Q: A glutamate juts from a strand of the target, a plasmid stabilization protein from Opitutae, beside a pair of helices. The binder is a nanobody, numbered sequentially along its chain.

Target: MGFEVILSAQAGRDLESIVRFLAQRNPAAAERLGNALIDDALSLADFPHRGGLLRERPGFRRIVHRPWFVILYRVDETRALVEIVRFWDARQDPAALAGLSLVQE

Starting binder: QVQLVESGGGLAQAGGSLRLSCAASGRTISSLTTAWFRQPPGKEREFVAAGYGNGFYIYYADSVKGRFTISRDNAKNTVYLQMNSLKPEDTAVYYCAAGDSLNFKAEERYRYWGQGTQVTVSS

Predicted structure:
């Protein structure tokens, strides 16, 4: 009965790239990471608004899969839908975190 | 439009193996969640296994974990279910399903369904 969760095309490519990069060195760890990231995205089905709203991207929210993976998403209330827009490894592009400020008020 | 056609069902003895295939047409499966469900005689349809992407996300029902393996061949646009160590309780009509949703256990989230293939496991 929760929200439907889908991946955008770019989020799918992000996830594939993250998993493929690790798989070259540790295939078992890559499988666990891919599963964990999808499980975190799925958690939004029950709590679609638990991520903070972004200032620089109106209508978008983010959560962090500890310790450094960012999941960018948006919520369509009318369709009861969460769309995952990006998966992002903050270690590989720390400057991108600066564009993901949360709305404080 | 995605069309799914299952094959590979049949009769097996307990302890045996079968490999189910699900050929997809109309759209590549690489961008879809794909799953297997089964309906045992006289029971509700139940989740068996699901996968997304090139195999980096895979999930199994507890009753089949360690015995069944879901996989895919993107060149053939086909999903497989390798069923080993078969038991009589694995007897069911097996359905292939596909959709855009990550809510992989919820059958109502799958847009596309095959017609099913019978698997019968005798003791």
């Amino acid at each position: 009965m929760g929200f439907e969760v889908i991946l955008s095309a770019q989020a799918g490519r992000d996830l594939e790239s993250i998993v493929r990069f690790l798989a070259q060195r540790n295939p078992a760890a890559a499988e666990r990471l891919g599963n964990a990231l999808i499980d975190d995205a799925l958690s939004l089905a029950d709590f679609p608004h638990r991520g903070g709203l972004l200032r620089e991207r109106p209508g978008f929210r983010r959560i962090v899969h500890r310790p450094w993976f960012v999941i960018l998403y948006r919520v369509d209330e009318t369709r009861a839908l969460v769309e995952i827009v990006r998966f992002w490894d903050a270690r590989q592009d720390p400057a991108a975190l600066a564009g993901l400020s949360l709305v404080q008020e | 439009q995605v069309q799914l056609v299952e094959s590979g069902g049949g009769l097996a003895q307990a302890g045996g193996s079968l490999r189910l295939s699900c050929a997809a047409s109309g759209r590549t499966i690489s961008s879809l969640t794909t799953a297997w469900f089964r309906q045992p005689p006289g029971k509700e349809r139940e989740f068996v296994a699901a996968g997304y992407g090139n195999g980096f996300y895979i999930y199994y029902a507890d009753s089949v974990k360690g015995r069944f393996t879901i996989s895919r061949d993107n060149a053939k646009n086909t999903v497989y279910l390798q069923m080993n160590s078969l038991k009589p309780e694995d007897t069911a009509v097996y359905y292939c399903a596909a959709g855009d949703s990550l809510n992989f256990k919820a059958e109502e989230r799958y847009r596309y369904w095959g017609q099913g293939t019978q698997v019968t496991v005798s003791s």

How do they meet?

A: The binder's CDR3 runs along that strand, with S101 and R109 at the glutamate, target E4, and L102 and N103 hydrogen-bonded to the backbone. In CDR2, binder F56 and Y57 lie against the helices. All structures and binding effects here, however plausible, are predictions rather than measurements.

Q: Should Y57->V/N103->L be considered a downgrade from the starting sequence?

A: Yes, a large predicted downgrade, with no reliable pose. Binder Y57 hydrogen-bonds to target D39, and N103 to the backbone of target F3 and V5. Neither hydrophobic replacement can supply those bonds, though their separate effects are unresolved.

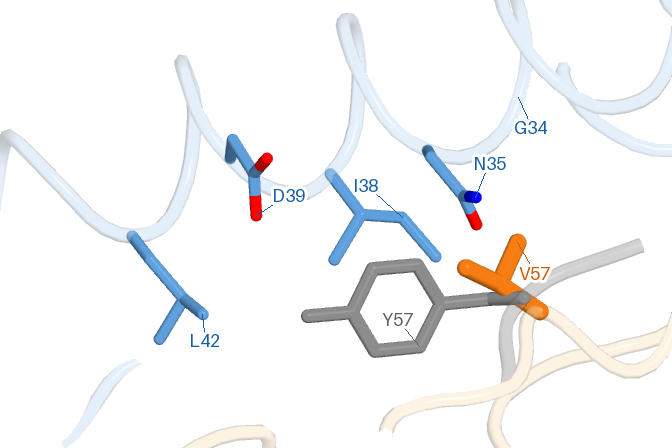
Y57->V overlaid on the parent pose near target N35, I38 and D39, with the old side chain gray, the new orange and target residues blue. Only one of the repeated predictions is pictured each time, with dashes for its possible hydrogen bonds; the discussion ignores those that don't recur across predictions.

Q: After N103->I alone, how well does the nanobody bind?

A: Probably far less well, and its placement becomes uncertain. Isoleucine has no side-chain amide to pair with the target's backbone, which suggests those CDR3 hydrogen bonds help anchor the binder.

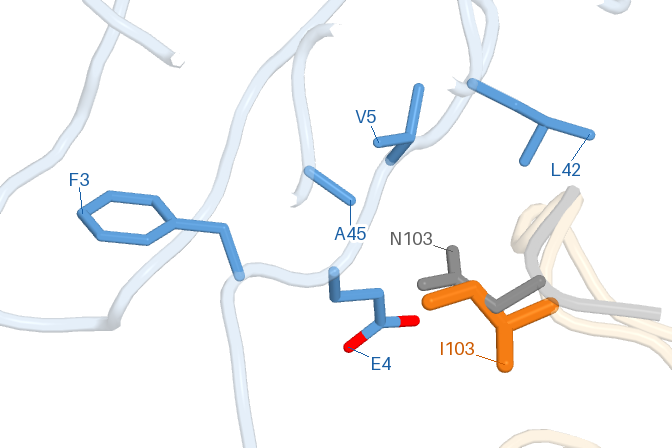
N103->I beside target F3, E4 and V5.

Q: Is F56->N predicted to strengthen or weaken binding?

A: Neither; predicted binding stays about the same. The ring rests against target L15, E16, V19 and I38, whereas asparagine only grazes the helices. The contacts don't explain why that loss costs so little. The parent sequence stays.

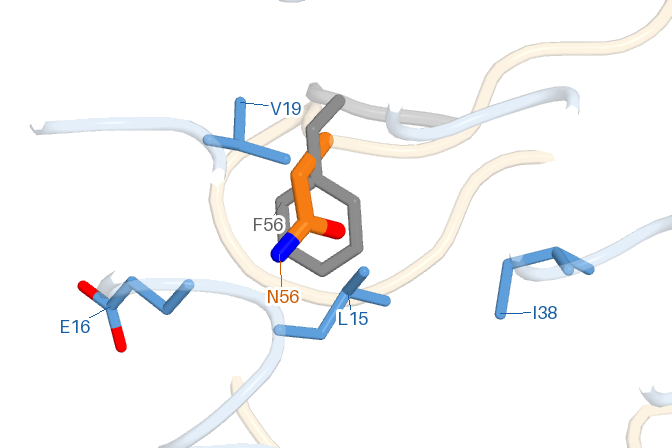
F56->N near target L15, E16, V19 and I38.

Q: Does N54->A leave binding better or worse?

A: Neither; it looks about equal in the model, so N54 stays. Alanine gives up a hydrogen bond to target E16, and binder F56 also loses touch with E16. That bond apparently contributes little.

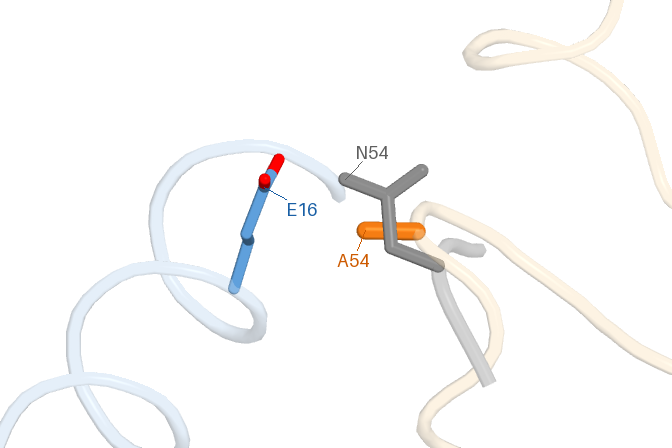
N54->A beside target E16.

Q: Suppose someone swaps in S101->L/R109->K. Is that an upgrade?

A: No, a steep predicted downgrade, without a dependable pose. Both original residues touch target E4, with R109 forming a salt bridge. Lysine keeps the charge, so leucine crowding the strand is plausible but unproven.

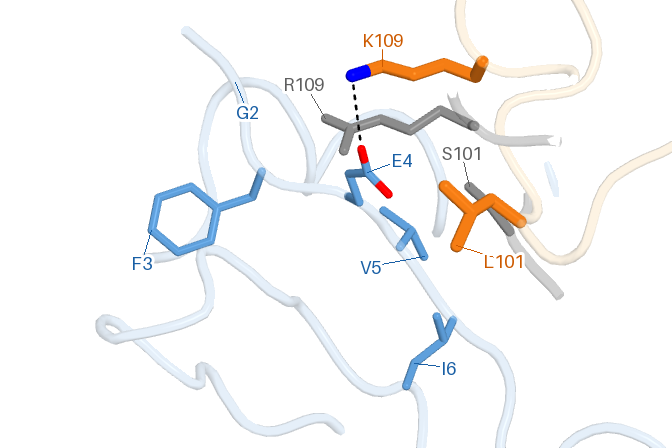
S101->L/R109->K around target G2, E4 and V5.

Q: Does N54->R/Y57->S/R109->N count as a downgrade?

A: Yes, a severe one in the prediction, which settles on no clear complex. The binder side chains bonding to target E16, D39 and E4 all change together, so no single replacement can be blamed.

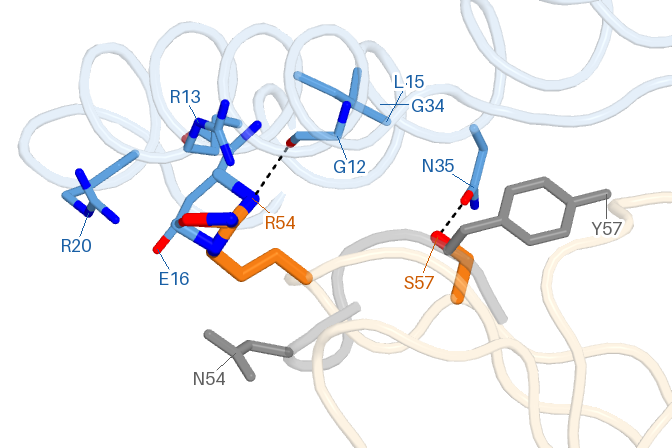
Y57->S and N54->R near target E16, G34 and N35.

Q: How well does Y52->G/S101->Y/L102->P bind?

A: Probably much less well; no convincing pose emerges. Binder Y52 and L102 both touch target L7, and L102 pairs backbone to backbone with target V5. Proline lacks the backbone NH used in strand pairing, a possible cause alongside the lost ring at 52 and added bulk at 101.

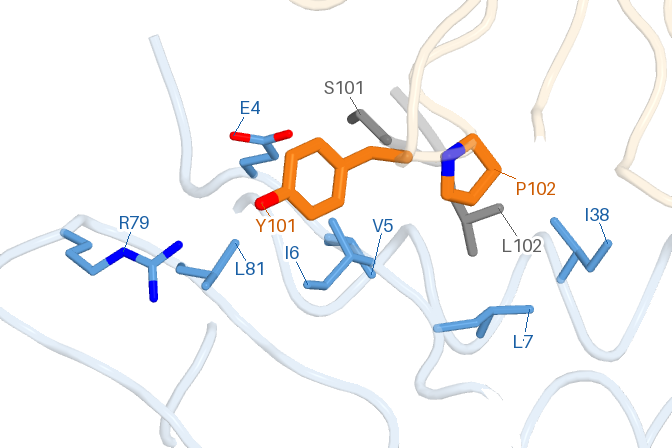
L102->P and S101->Y overlaid on the parent pose by target E4, V5 and L7.

Q: Is N54->K/Y57->G/I58->Q expected to strengthen or weaken binding?

A: It is predicted to strengthen it, and becomes the parent sequence. G57 trades tyrosine's contacts for a backbone hydrogen bond to target N35, while K54 and Q58 merely brush target E16 and E31. Binder F56 gains target E31 and D100 gains I6, but F104 leaves L42. Glycine may let CDR2 settle differently, though the credit belongs to the trio.

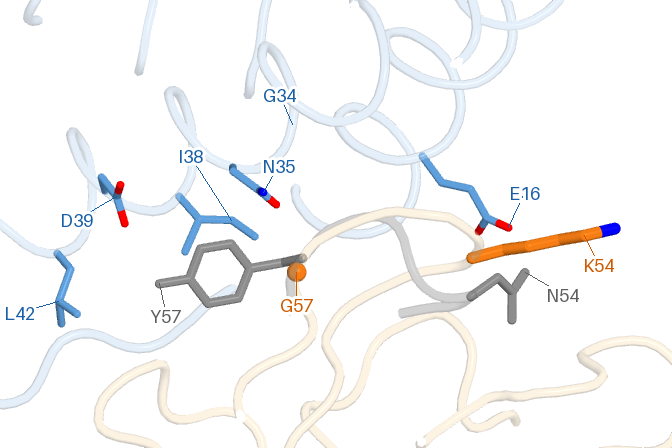
Y57->G and N54->K near target E16, N35 and D39.

Q: Does Y59->R bind better or worse than this new parent?

A: Neither; computed binding is about equal. In CDR2, a hydrogen bond to target D39 becomes a salt bridge. Either polar partner seems to suit the aspartate, and Y59 stays.

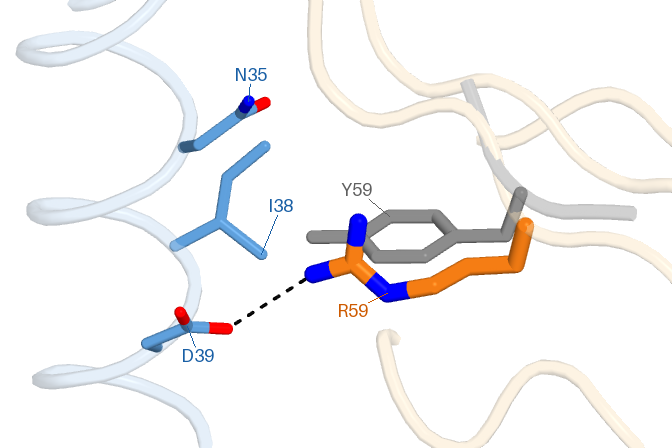
Y59->R beside target N35, I38 and D39.

Q: Would Y52->I/G55->K/F56->A be an upgrade?

A: No, more of a wash in the prediction, so it is not kept. I52 maintains contact with target I38, K55 skims V19 and E31, and A56 retains only V19 and G34. New contacts from binder Y59 to target N35 and I38, and from F104 to L42, may compensate.

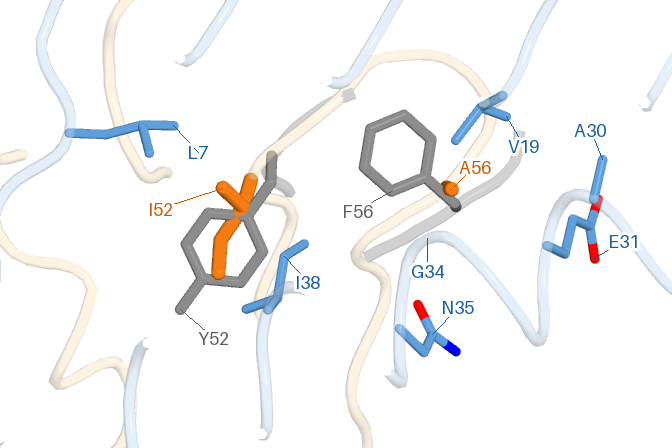
F56->A and Y52->I near target V19, G34 and I38.

Q: Should Y52->H/F56->V/Y59->M be considered a downgrade?

A: Yes, a large predicted one, with no trustworthy placement. Methionine cannot reproduce Y59's bond to target D39, and both rings touching target I38 change too. Since position 56 tolerates smaller residues in other designs, its shrinkage alone is an unlikely explanation.

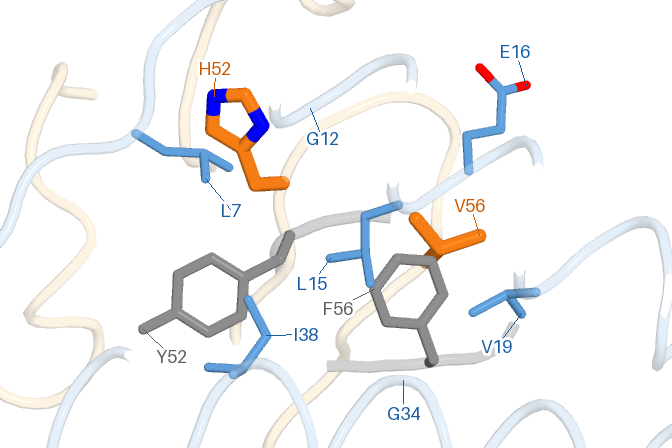
F56->V and Y52->H near target L7, L15, V19 and I38.

Q: After S101->Y/R109->L, how does binding fare?

A: Probably far worse, and the pose is unresolved. In the parent, S101 hydrogen-bonds to target E4 and R109 forms a salt bridge with it. A bulky ring and an uncharged leucine seem poor company for that carboxylate.

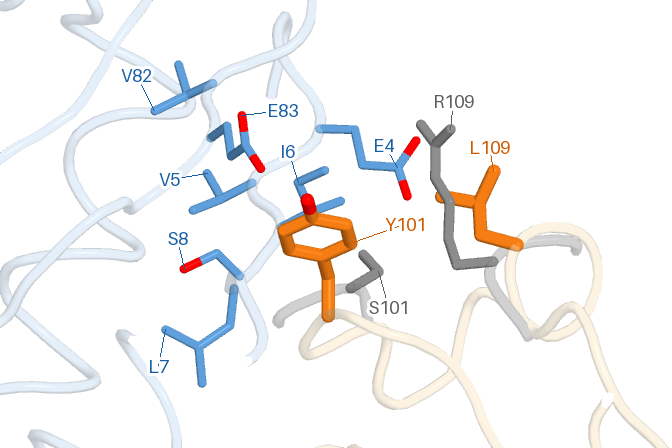
S101->Y/R109->L overlaid on the parent pose along target E4, V5 and I6.

Q: Is G55->E/G57->A predicted to strengthen or weaken binding?

A: To weaken it greatly, leaving no credible pose. Binder G55 lies near target E31, where glutamate could be repelled. Alanine might also disturb the backbone shape that lets G57 bond to target N35.

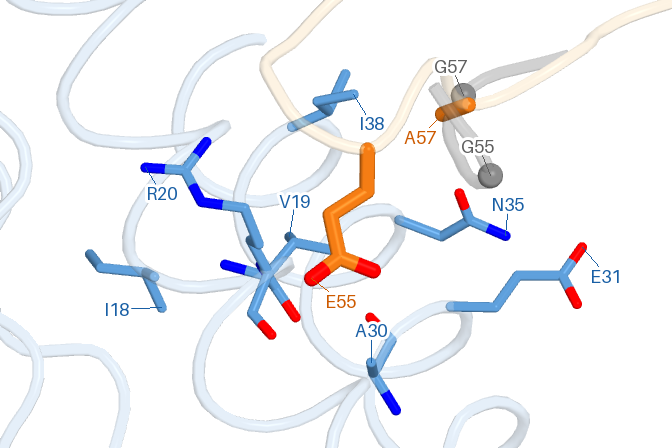
G55->E/G57->A overlaid on the parent pose near target V19, E31 and N35.

Q: Does Y52->D leave binding better or worse?

A: Much worse, by prediction. Tyrosine leans on target I38, while aspartate finds no lasting partner. Binder F56 loses target E31 and D100 loses I6, although F104 regains L42. A negative charge may be unwelcome beside this hydrophobic patch on an acidic face.

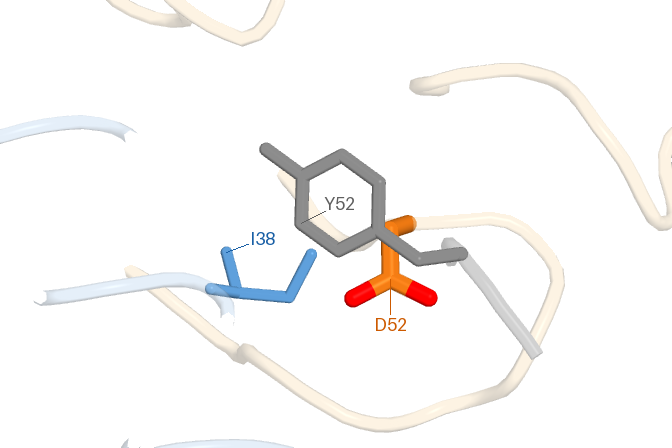
Y52->D beside target I38.

Q: Suppose G99->R goes in. Is that an upgrade?

A: Yes, a predicted upgrade, and it becomes the parent sequence. Glycine has no steady target contact, whereas arginine reaches from CDR3 to form a salt bridge with target E4, the likely source of the gain. Binder N103 also meets E4 and F104 returns to L42, while D100, L102 and R109 lose some close contact with the strand.

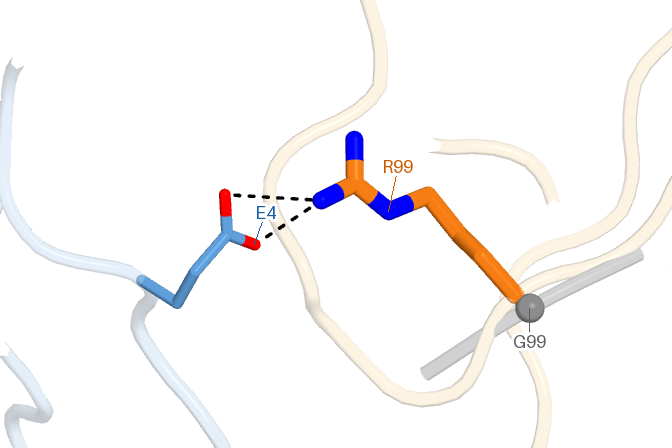
G99->R beside target E4, with the old binder overlaid on the new pose.

Q: Is N103->S a downgrade from that parent?

A: Yes, a large one in the model. Serine loses the hydrogen bonds to target F3 and V5 and only grazes E4 and L42. Binder Y52, Y59 and F104 also lose their hold on target I38, D39 and L42. Polarity apparently isn't enough without the amide's reach and geometry.

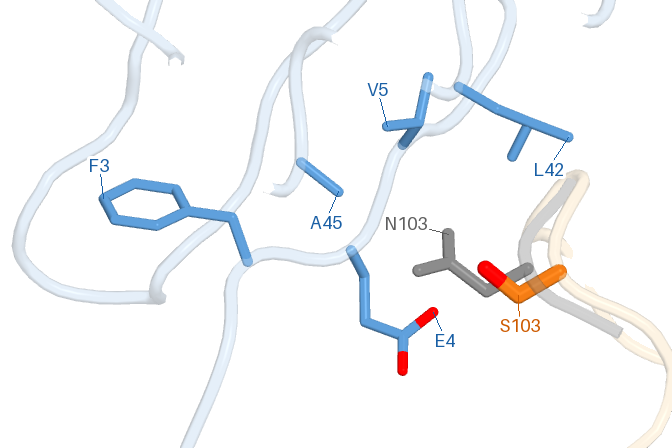
N103->S near target F3, E4, V5 and L42.

Q: How well does N103->Y bind?

A: Probably far less well, with no settled pose. Tyrosine's hydroxyl sits at the end of a large ring, presumably unable to reproduce asparagine's bonds to the backbone of target F3 and V5.

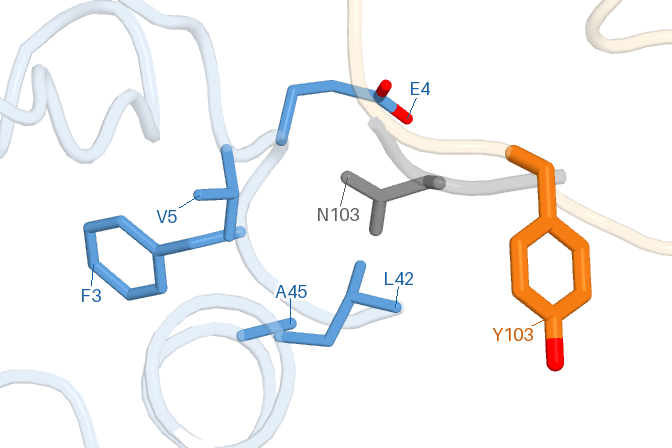
N103->Y overlaid on the parent pose near target F3, V5 and L42.

Q: Is Y52->S/R109->K expected to strengthen or weaken binding?

A: It is predicted to strengthen it, and both replacements are kept. S52 gives up target L7 and I38, and K109 only brushes E4, which still has binder R99. Meanwhile, binder K54 gains contact with target G12 and a salt bridge to E16, and Q58 takes over from G57 in bonding to N35. Binder F56 loses I38, and S101 loses a bond to V5. A smaller residue at 52 may let CDR2 shift favorably, but neither replacement is isolated.

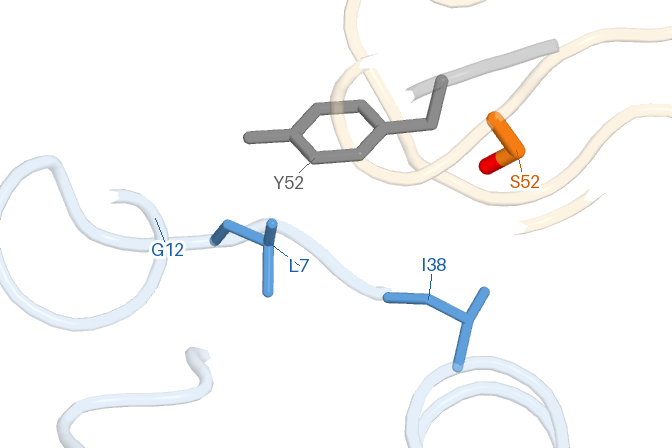
Y52->S near target L7, G12 and I38.

Q: Which design is best overall?

A: That one, carrying Y52->S/N54->K/Y57->G/I58->Q/G99->R/R109->K. It has a confidently modelled interface and is predicted to bind far better than the start.

Final binder: QVQLVESGGGLAQAGGSLRLSCAASGRTISSLTTAWFRQPPGKEREFVAAGSGKGFGQYYADSVKGRFTISRDNAKNTVYLQMNSLKPEDTAVYYCAARDSLNFKAEEKYRYWGQGTQVTVSS

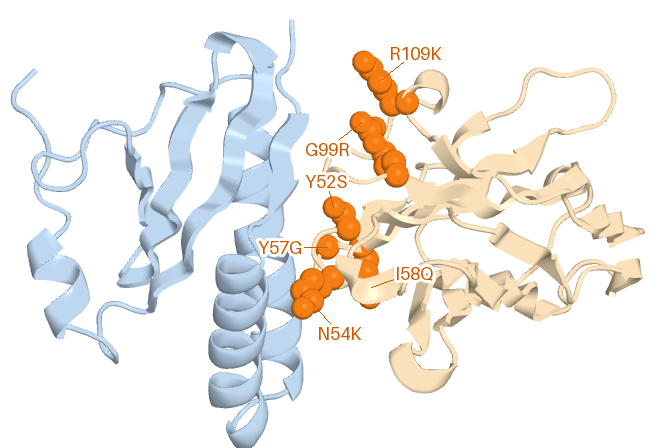
The final complex, with the target pale blue, the binder pale orange and side chains that differ from the start as orange spheres.

Q: What does this target want from a binder?

A: Along the strand, the predictions favor asparagine at binder 103 for the backbone of target F3 and V5, and arginine at 99 with a small polar serine at 101 for target E4. Binder L102 supplies backbone pairing and, with F104, hydrophobic cover for target L42.

On the helices, they favor a CDR2 combining lysine at 54 for target E16, glycine at 57, a backbone bond to target N35, and tyrosine or arginine at 59 for target D39. F56 covers target L15 and V19, but its ring appears dispensable, as does the ring at 52.

They argue most clearly against isoleucine, serine or tyrosine at 103 and aspartate at 52. Bulk at 101, proline at 102, and glutamate at 55 with alanine at 57 also look risky, though that evidence comes only from combined replacements.